# Mutating an antibody Fv against a HicA family toxin

The target was a bacterial HicA family toxin from a type II toxin-antitoxin system.

Target sequence: MTRKVRDVVRALEQRGWVCVRQNGTSHRQFRKPGNPFVVTIHGKPSDDLARGTLSDIIRKSGITLFE

Starting Fv, numbered sequentially along each chain: VH: QVQLVQSGAEVKKPGASVKVSCKASGYTSDDNDNSWVRQAPGQGLEWMGWILTNKPTANYAQKLQGRVTMTTDTSTSTAYMELRSLRSDDTAVYYCARLAEDSDENRLLWGRGTLVTVSS VL: DIQMTQSPSSVSASVGDRVTITCRASQGISRQLAWYQQKPGKAPKLLIYAANNLQSGVPSRFSGSGSGTDFTLTISSLQPEDFATYYCQQPYDVPVTFGGGTKVEIK

Folding the sequences together gives this model.
Amino acid sequence: MTRKVRDVVRALEQRGWVCVRQNGTSHRQFRKPGNPFVVTIHGKPSDDLARGTLSDIIRKSGITLFE
Amino acid sequence: QVQLVQSGAEVKKPGASVKVSCKASGYTSDDNDNSWVRQAPGQGLEWMGWILTNKPTANYAQKLQGRVTMTTDTSTSTAYMELRSLRSDDTAVYYCARLAEDSDENRLLWGRGTLVTVSS
Amino acid sequence: DIQMTQSPSSVSASVGDRVTITCRASQGISRQLAWYQQKPGKAPKLLIYAANNLQSGVPSRFSGSGSGTDFTLTISSLQPEDFATYYCQQPYDVPVTFGGGTKVEIK
Repeated sequence: MTRKVRDVVRALEQRGWVCVRQNGTSHRQFRKPGNPFVVTIHGKPSDDLARGTLSDIIRKSGITLFE
Repeated sequence: QVQLVQSGAEVKKPGASVKVSCKASGYTSDDNDNSWVRQAPGQGLEWMGWILTNKPTANYAQKLQGRVTMTTDTSTSTAYMELRSLRSDDTAVYYCARLAEDSDENRLLWGRGTLVTVSS
Repeated sequence: DIQMTQSPSSVSASVGDRVTITCRASQGISRQLAWYQQKPGKAPKLLIYAANNLQSGVPSRFSGSGSGTDFTLTISSLQPEDFATYYCQQPYDVPVTFGGGTKVEIK
């Protein structure tokens, strides 16, 4: 399943993830208290995230609500 | 390689304050996120809080609100945790934890801990 | 606050034994749970993240499972270096909380 960048970012933010670094216009890094990983998001809000990238975010975040 | 170096052990009296430092060597990112966790002798781990650049005060464990201040100094890659109005039950090892950005996928580093003893 | 109830508080085991440690959250936390190992005088070390993902460099005899409220850490064949205290931790909501710990001791 593919998801838009903006939808994944919104879901992360709703669950307490905070953008801590943005390199350029389309590379963002997110952190959450107590989570040992950085989640990196590439792309414009309207872009689709690749299936492999989405799987990596789910793996690191433990968020199971991404479709 | 990134290492976290914490300040040395301290002995304090009740009512005093302590400021523990945590310096990241070899780290060049402007990322300032640090977590602080403490462990009383023979006890479990207790999360104290988390700081990011420009973070709101809601980063602290509720039981420590009003007594703890966490800060960072990006020019020296150092994080600080200050605990005020010390009580004997604040005796603990204080750990800092921070992401180390290197060639590996995002590795969490822990400092070796700083023993703070509060006794009359 | 989300309470993390860990059991047993201690276990006596021999090298080669299978050891299972459980952790229960007071509310659903999806898969947002980590397991840490701590040896005396040392900082905690991350073993498992997001319930069932093995951290790099951690031996494959460690595994995690669970979702929602009930989680387990399993050591399939206990080794001498595995005698330590194990903690679960939820990063689902603030304040971040830990289980009370499980001490794995030599029998």

Every structure and effect on binding described here came from a prediction model and is at best an informed estimate, not a measurement.

## Round 1: light R31D

The CDR-L1 mutation light R31D greatly lowered predicted affinity, and the starting design remained the current lead. The arginine had lain against target G62 and T64, with a main-chain hydrogen bond to G62. The mutant could not be placed reliably on the target. Because a main-chain bond requires no particular side chain, the loss of length or reversal of charge was the likelier cause.

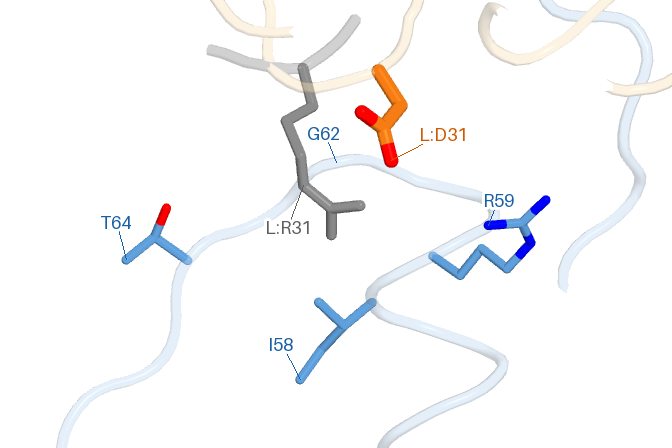
Light R31D beside target I58, R59, G62 and T64, with the old side chain in gray, the new one in orange and target residues in blue. These views use one predicted model apiece and draw its polar contacts as dashes; the description keeps to bonds found in a majority of the models.

## Round 2: heavy D33W and L99I

Together, heavy D33W and L99I were predicted to destabilize the complex severely, and both were discarded. Heavy D33 in CDR-H1 had formed a salt bridge with target R31, while heavy L99 in CDR-H3 had rested against that arginine and target V38. No dependable binding mode emerged. Tryptophan cannot form the salt bridge and isoleucine branches closer to the backbone, but their effects could not be separated here.

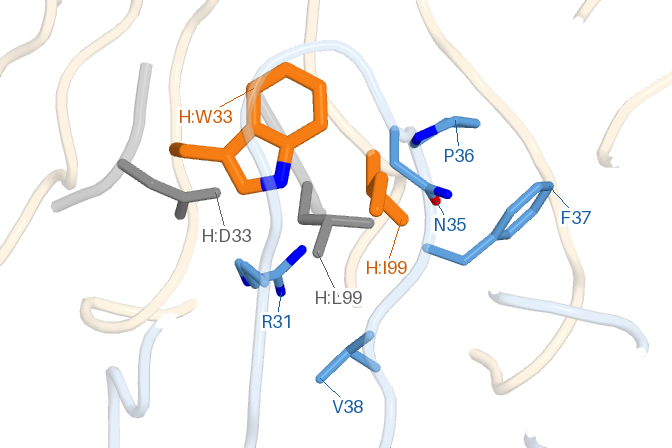
Heavy D33W and L99I with target R31, N35, P36, F37 and V38.

## Round 3: heavy D31Y and light P91T

With heavy D31Y and light P91T, predicted affinity was higher, and this design became the current lead. Heavy D31 in CDR-H1 had made no consistent contact, whereas the tyrosine reached target V20 and R21. In CDR-L3, light T91 kept the proline's backbone hydrogen bond to target K32 and its contact with G34, but not with N35. Light Q89 also lost its hydrogen bond to the target G34 backbone. The added aromatic surface offered a plausible explanation, although neither mutation was tested alone.

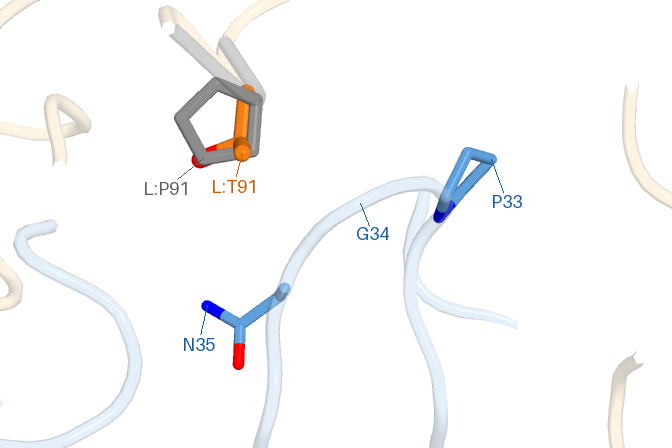
Light P91T with target P33, G34 and N35.

## Round 4: heavy D104E and light A50G

Heavy D104E with light A50G made binding less likely, by the model, so the current lead stood. Neither acid at heavy 104 in CDR-H3 engaged the target steadily. Light A50 in CDR-L2 had grazed target R59 and G62, and glycine grazed only R59. These marginal contacts did not explain the decline.

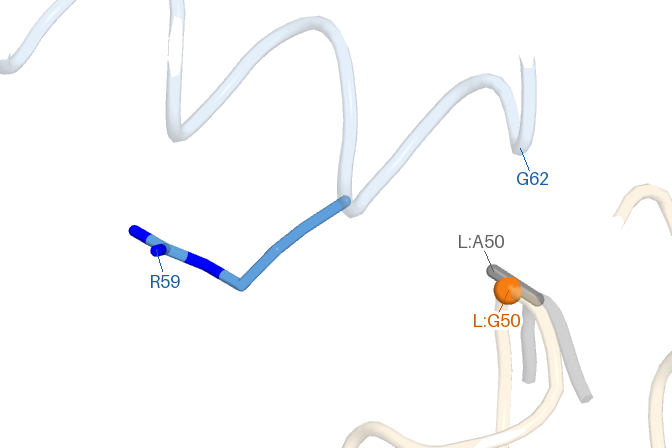
Light A50G with target R59 and G62.

## Round 5: heavy E105Y and L108E

Predicted affinity fell sharply with the CDR-H3 mutations heavy E105Y and L108E, which were dropped. Heavy E105 had only brushed target F37, but heavy L108 had leaned on target P36 and shared a main-chain hydrogen bond with it. The model found no convincing arrangement for the mutant. A charge beside the nonpolar proline ring may have been costly, though the tyrosine could also have been responsible.

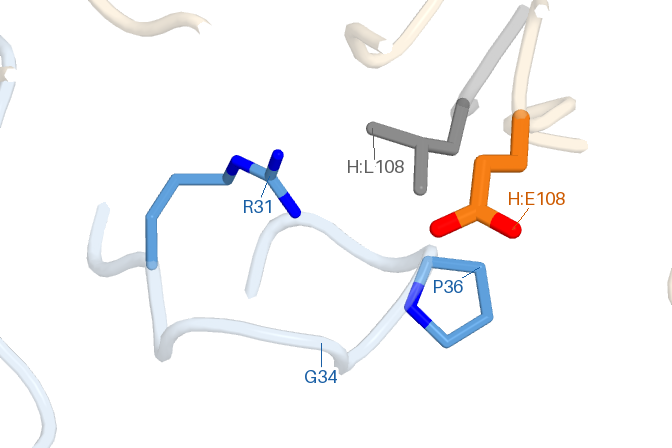
Heavy L108E with target R31, G34 and P36.

## Round 6: heavy D33W

On its own, heavy D33W left the Fv far less likely to bind, by the model, and was rejected. The aspartate's salt bridge to target R31 was no longer possible, and the complex could not be modelled with confidence. This mutation was therefore sufficient for a loss like that in round 2, presumably through the missing charge, the added bulk or both. The effect of heavy L99I remained unknown.

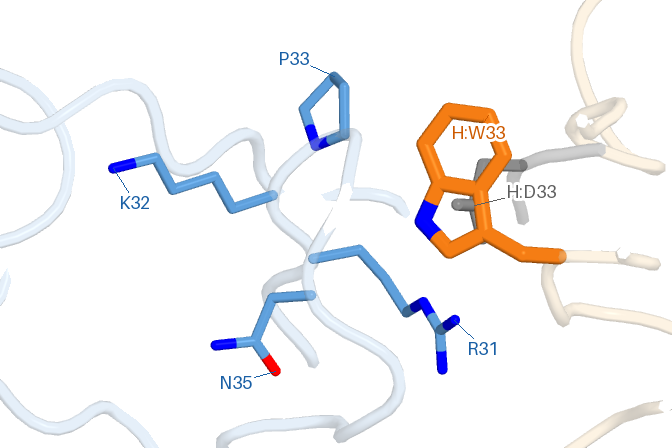
Heavy D33W with target R31, K32, P33 and N35.

## Round 7: light S30E

The CDR-L1 mutation light S30E was predicted to stabilize the complex greatly and gave a new current lead. Serine had hydrogen-bonded to target T64 and to the backbone of target G62 and T64. Glutamate gave up the G62 bond, kept those to T64, settled against that threonine and added a salt bridge with target R15. Elsewhere, heavy L99 gained contact with target P36. The benefit probably came from a side chain that could pair with R15 while still holding T64.

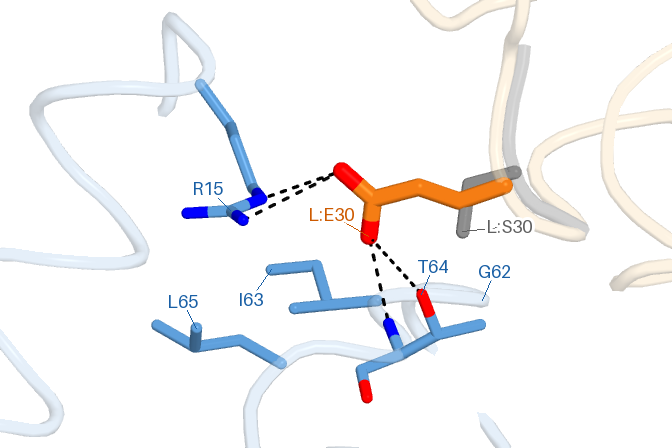
Light S30E with target R15, G62, I63, T64 and L65.

## Round 8: heavy N32Y

Heavy N32Y in CDR-H1 raised predicted affinity and was carried into the current lead. The asparagine had lacked any lasting contact. The tyrosine lay across target R21, Q29, R31 and V38 and hydrogen-bonded to Q29. In addition, heavy E101 formed a salt bridge with target R21 and heavy L99 reached target F37, while heavy L108 lost its packing against target P36. Tyrosine seemed to suit these strands because its ring could cover valine and arginine side chains while its hydroxyl remained available to polar partners.

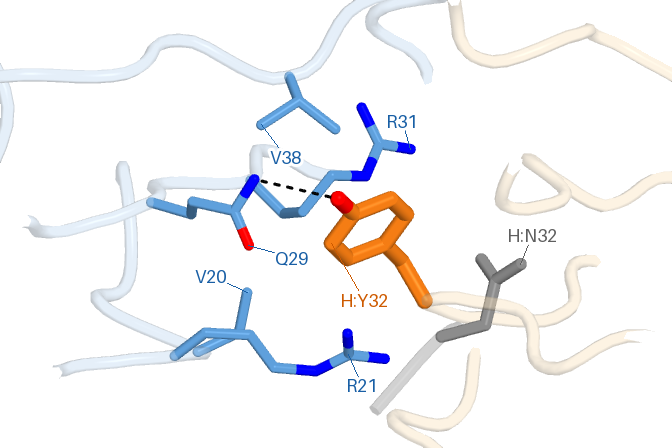
Heavy N32Y with target V20, R21, Q29, R31 and V38.

## Round 9: heavy T53P and light E30S

Combining heavy T53P with light E30S was predicted to destabilize the complex, and neither was kept. Heavy T53 in CDR-H2 had skimmed target R21, and proline made no steady contact. The restored light S30 bonded to the target G62 backbone but lost the R15 salt bridge and the T64 contacts. Several heavy-chain contacts also shifted, with heavy N54 losing its hydrogen bond to the target V20 backbone. Round 7 suggested that removing the glutamate mattered, although the proline may have contributed.

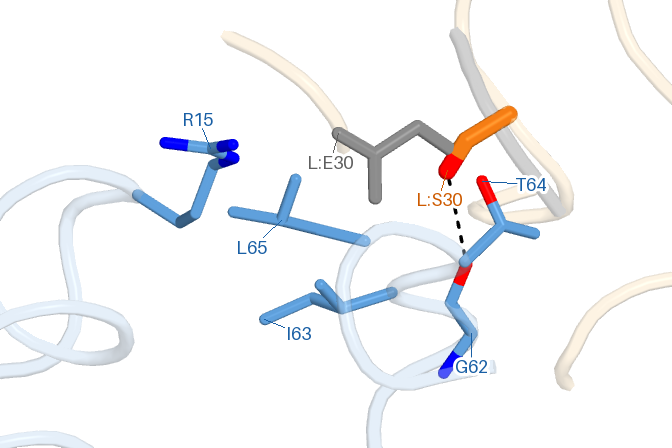
Light E30S with target R15, G62, I63, T64 and L65.

## Round 10: heavy D33Y and light E30D

The pair heavy D33Y and light E30D had much lower predicted affinity than the current lead and was set aside. Heavy Y33 touched target P33 instead of pairing with target R31, which heavy E101 now bridged. Neighbouring heavy Y32 lost its hold on target R21 and Q29. Light D30 preserved the salt bridge to target R15 and touched I63 and T64, hydrogen-bonding to T64 but no longer through its backbone. Given round 6, the aromatic at heavy 33 was the stronger suspect, but the shorter acid was not tested separately.

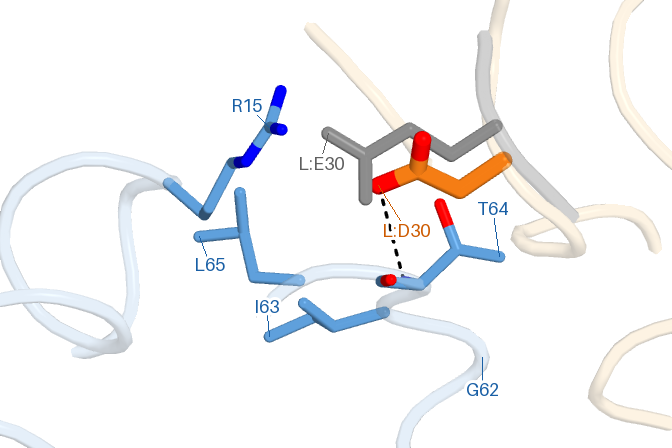
Light E30D with target R15, G62, I63, T64 and L65.

## Round 11: heavy L52F and L99Y

By the model, heavy L52F and L99Y together made the Fv less likely to bind, leaving the current lead in place. Heavy F52 in CDR-H2 kept the leucine's contact with target V20 and added R31. Heavy Y99 kept target R31, P36 and F37 and added V38. However, heavy Y32 lost its packing against target R21 and Q29, and light E30 lost its bond to the target T64 backbone. The larger rings may have displaced more useful interactions than they supplied.

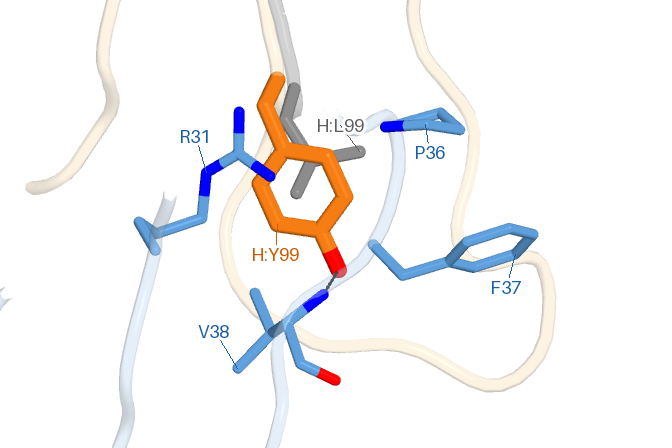
Heavy L99Y with target R31, P36, F37 and V38.

## Round 12: light R31K

Light R31K left predicted affinity essentially unchanged, and the current lead kept its arginine. Lysine reproduced the main-chain bond to target G62, the packing against G62 and T64, and the salt bridge that the arginine by then made with target E67. Taken with round 1, this suggested that a long, positive side chain mattered more than which one was used.

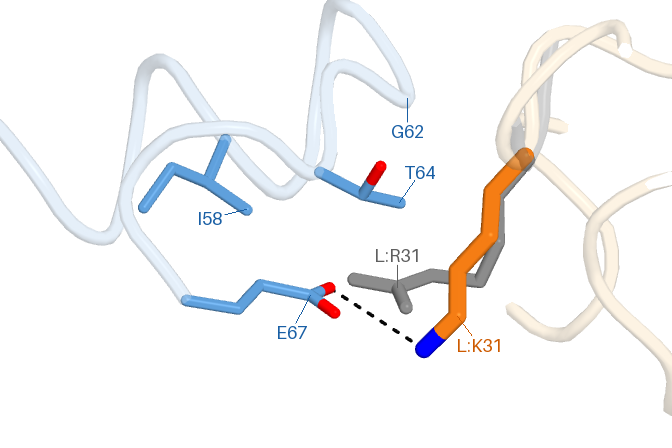
Light R31K with target I58, G62, T64 and E67.

## Round 13: light E30H

A large predicted destabilization followed light E30H, which was not retained. Histidine still bonded to the target T64 backbone and exchanged packing against T64 for I63 and L65, but the salt bridge to target R15 disappeared. As with serine, the absence of a negative charge facing R15 was the likely weakness.

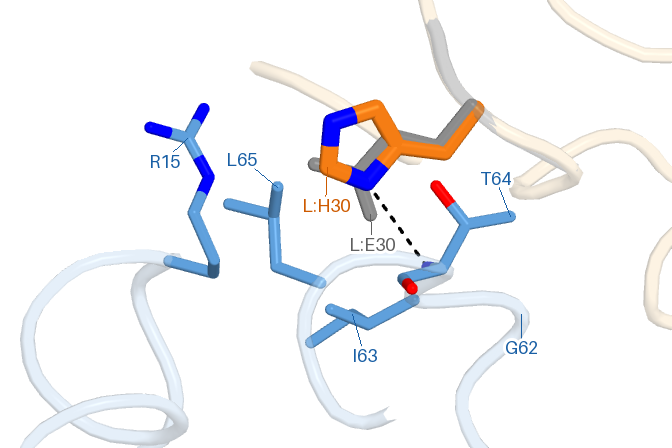
Light E30H with target R15, G62, I63, T64 and L65.

## Round 14: light Y49R

The framework mutation light Y49R lowered predicted affinity, so the current lead was unchanged. Tyrosine had contacted target F37 and R59 and hydrogen-bonded to R59. Arginine kept F37 but turned to target P36, touching it and bonding to its backbone. Heavy L99 also lost target F37, and light E30 its bond to the target T64 backbone. A positive side chain was presumably a poorer neighbour for target R59 than a neutral ring.

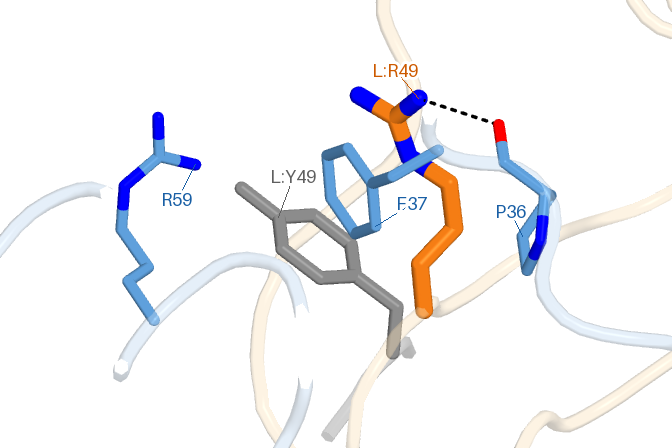
Light Y49R with target P36, F37 and R59.

## Round 15: light Q32Y and T91Y

Light Q32Y with T91Y made binding much less likely, by the model, and both were discarded. Light Q32 in CDR-L1 had hydrogen-bonded to target K32 and touched G62. Its replacement lost that bond but spread over target R15, W17, K32, S61, G62 and I63, bonding to W17 and the S61 backbone. Light Y91 kept the backbone bond to target K32 and extended from G34 to N35 and P36, while light Y49 lost its packing against target R59. The broader contacts did not explain so large a loss, though crowding was possible.

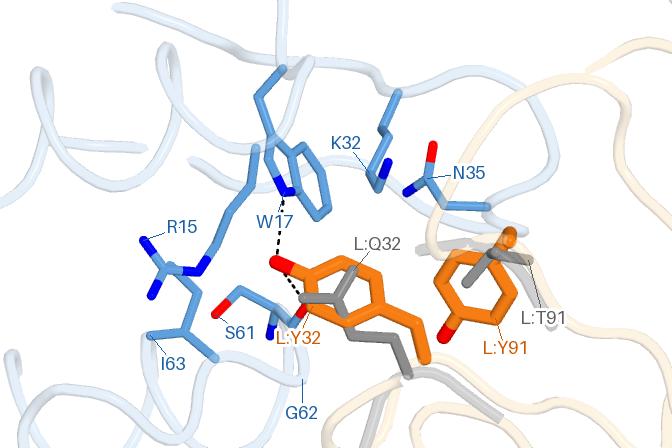
Light Q32Y and T91Y with target R15, W17, K32, N35, S61, G62 and I63.

## The final design and what the target favors

The best design was that of round 8, carrying heavy D31Y and N32Y with light S30E and P91T. Its interface was modelled confidently, and its predicted affinity was far higher than at the start.

Final sequence: VH: QVQLVQSGAEVKKPGASVKVSCKASGYTSDYYDNSWVRQAPGQGLEWMGWILTNKPTANYAQKLQGRVTMTTDTSTSTAYMELRSLRSDDTAVYYCARLAEDSDENRLLWGRGTLVTVSS VL: DIQMTQSPSSVSASVGDRVTITCRASQGIERQLAWYQQKPGKAPKLLIYAANNLQSGVPSRFSGSGSGTDFTLTISSLQPEDFATYYCQQTYDVPVTFGGGTKVEIK

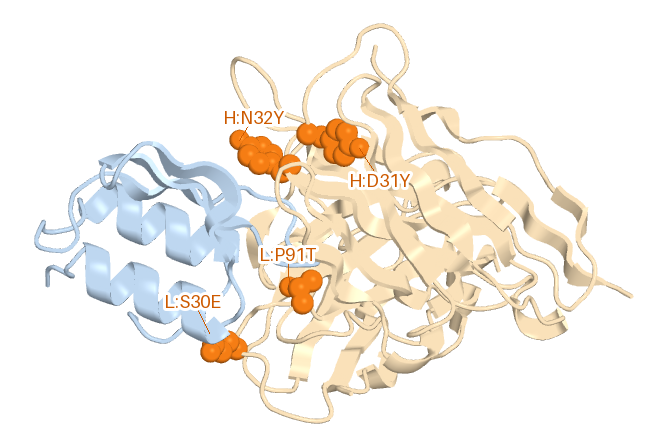
The whole final complex, with the target in pale blue, the binder in pale orange and side chains that differ from the start as orange spheres.

The predictions favored complementary charges: aspartate at heavy 33 for target R31, glutamate at light 30 for target R15, and arginine or lysine at light 31 near target E67. They also favored tyrosine at heavy 32 over the strands around target Q29, and at light 49 against target F37 and R59. Heavy Y31 and light T91 were supported only as a pair, and the tyrosine was not among the final steady contacts. Heavy W50 and L99 and light L46, V94 and V96 supplied nonpolar cover for the target loop from P33 to F37, while light Q32, T91 and Y92 hydrogen-bonded to target K32.

The predictions argued against removing or reversing those charges, putting an aromatic at heavy 33, or placing arginine at light 49. Paired aromatic mutations at heavy 52 and 99, or at light 32 and 91, were also disfavored despite touching more of the target. Added bulk was favored where it reached new surface from a previously idle position.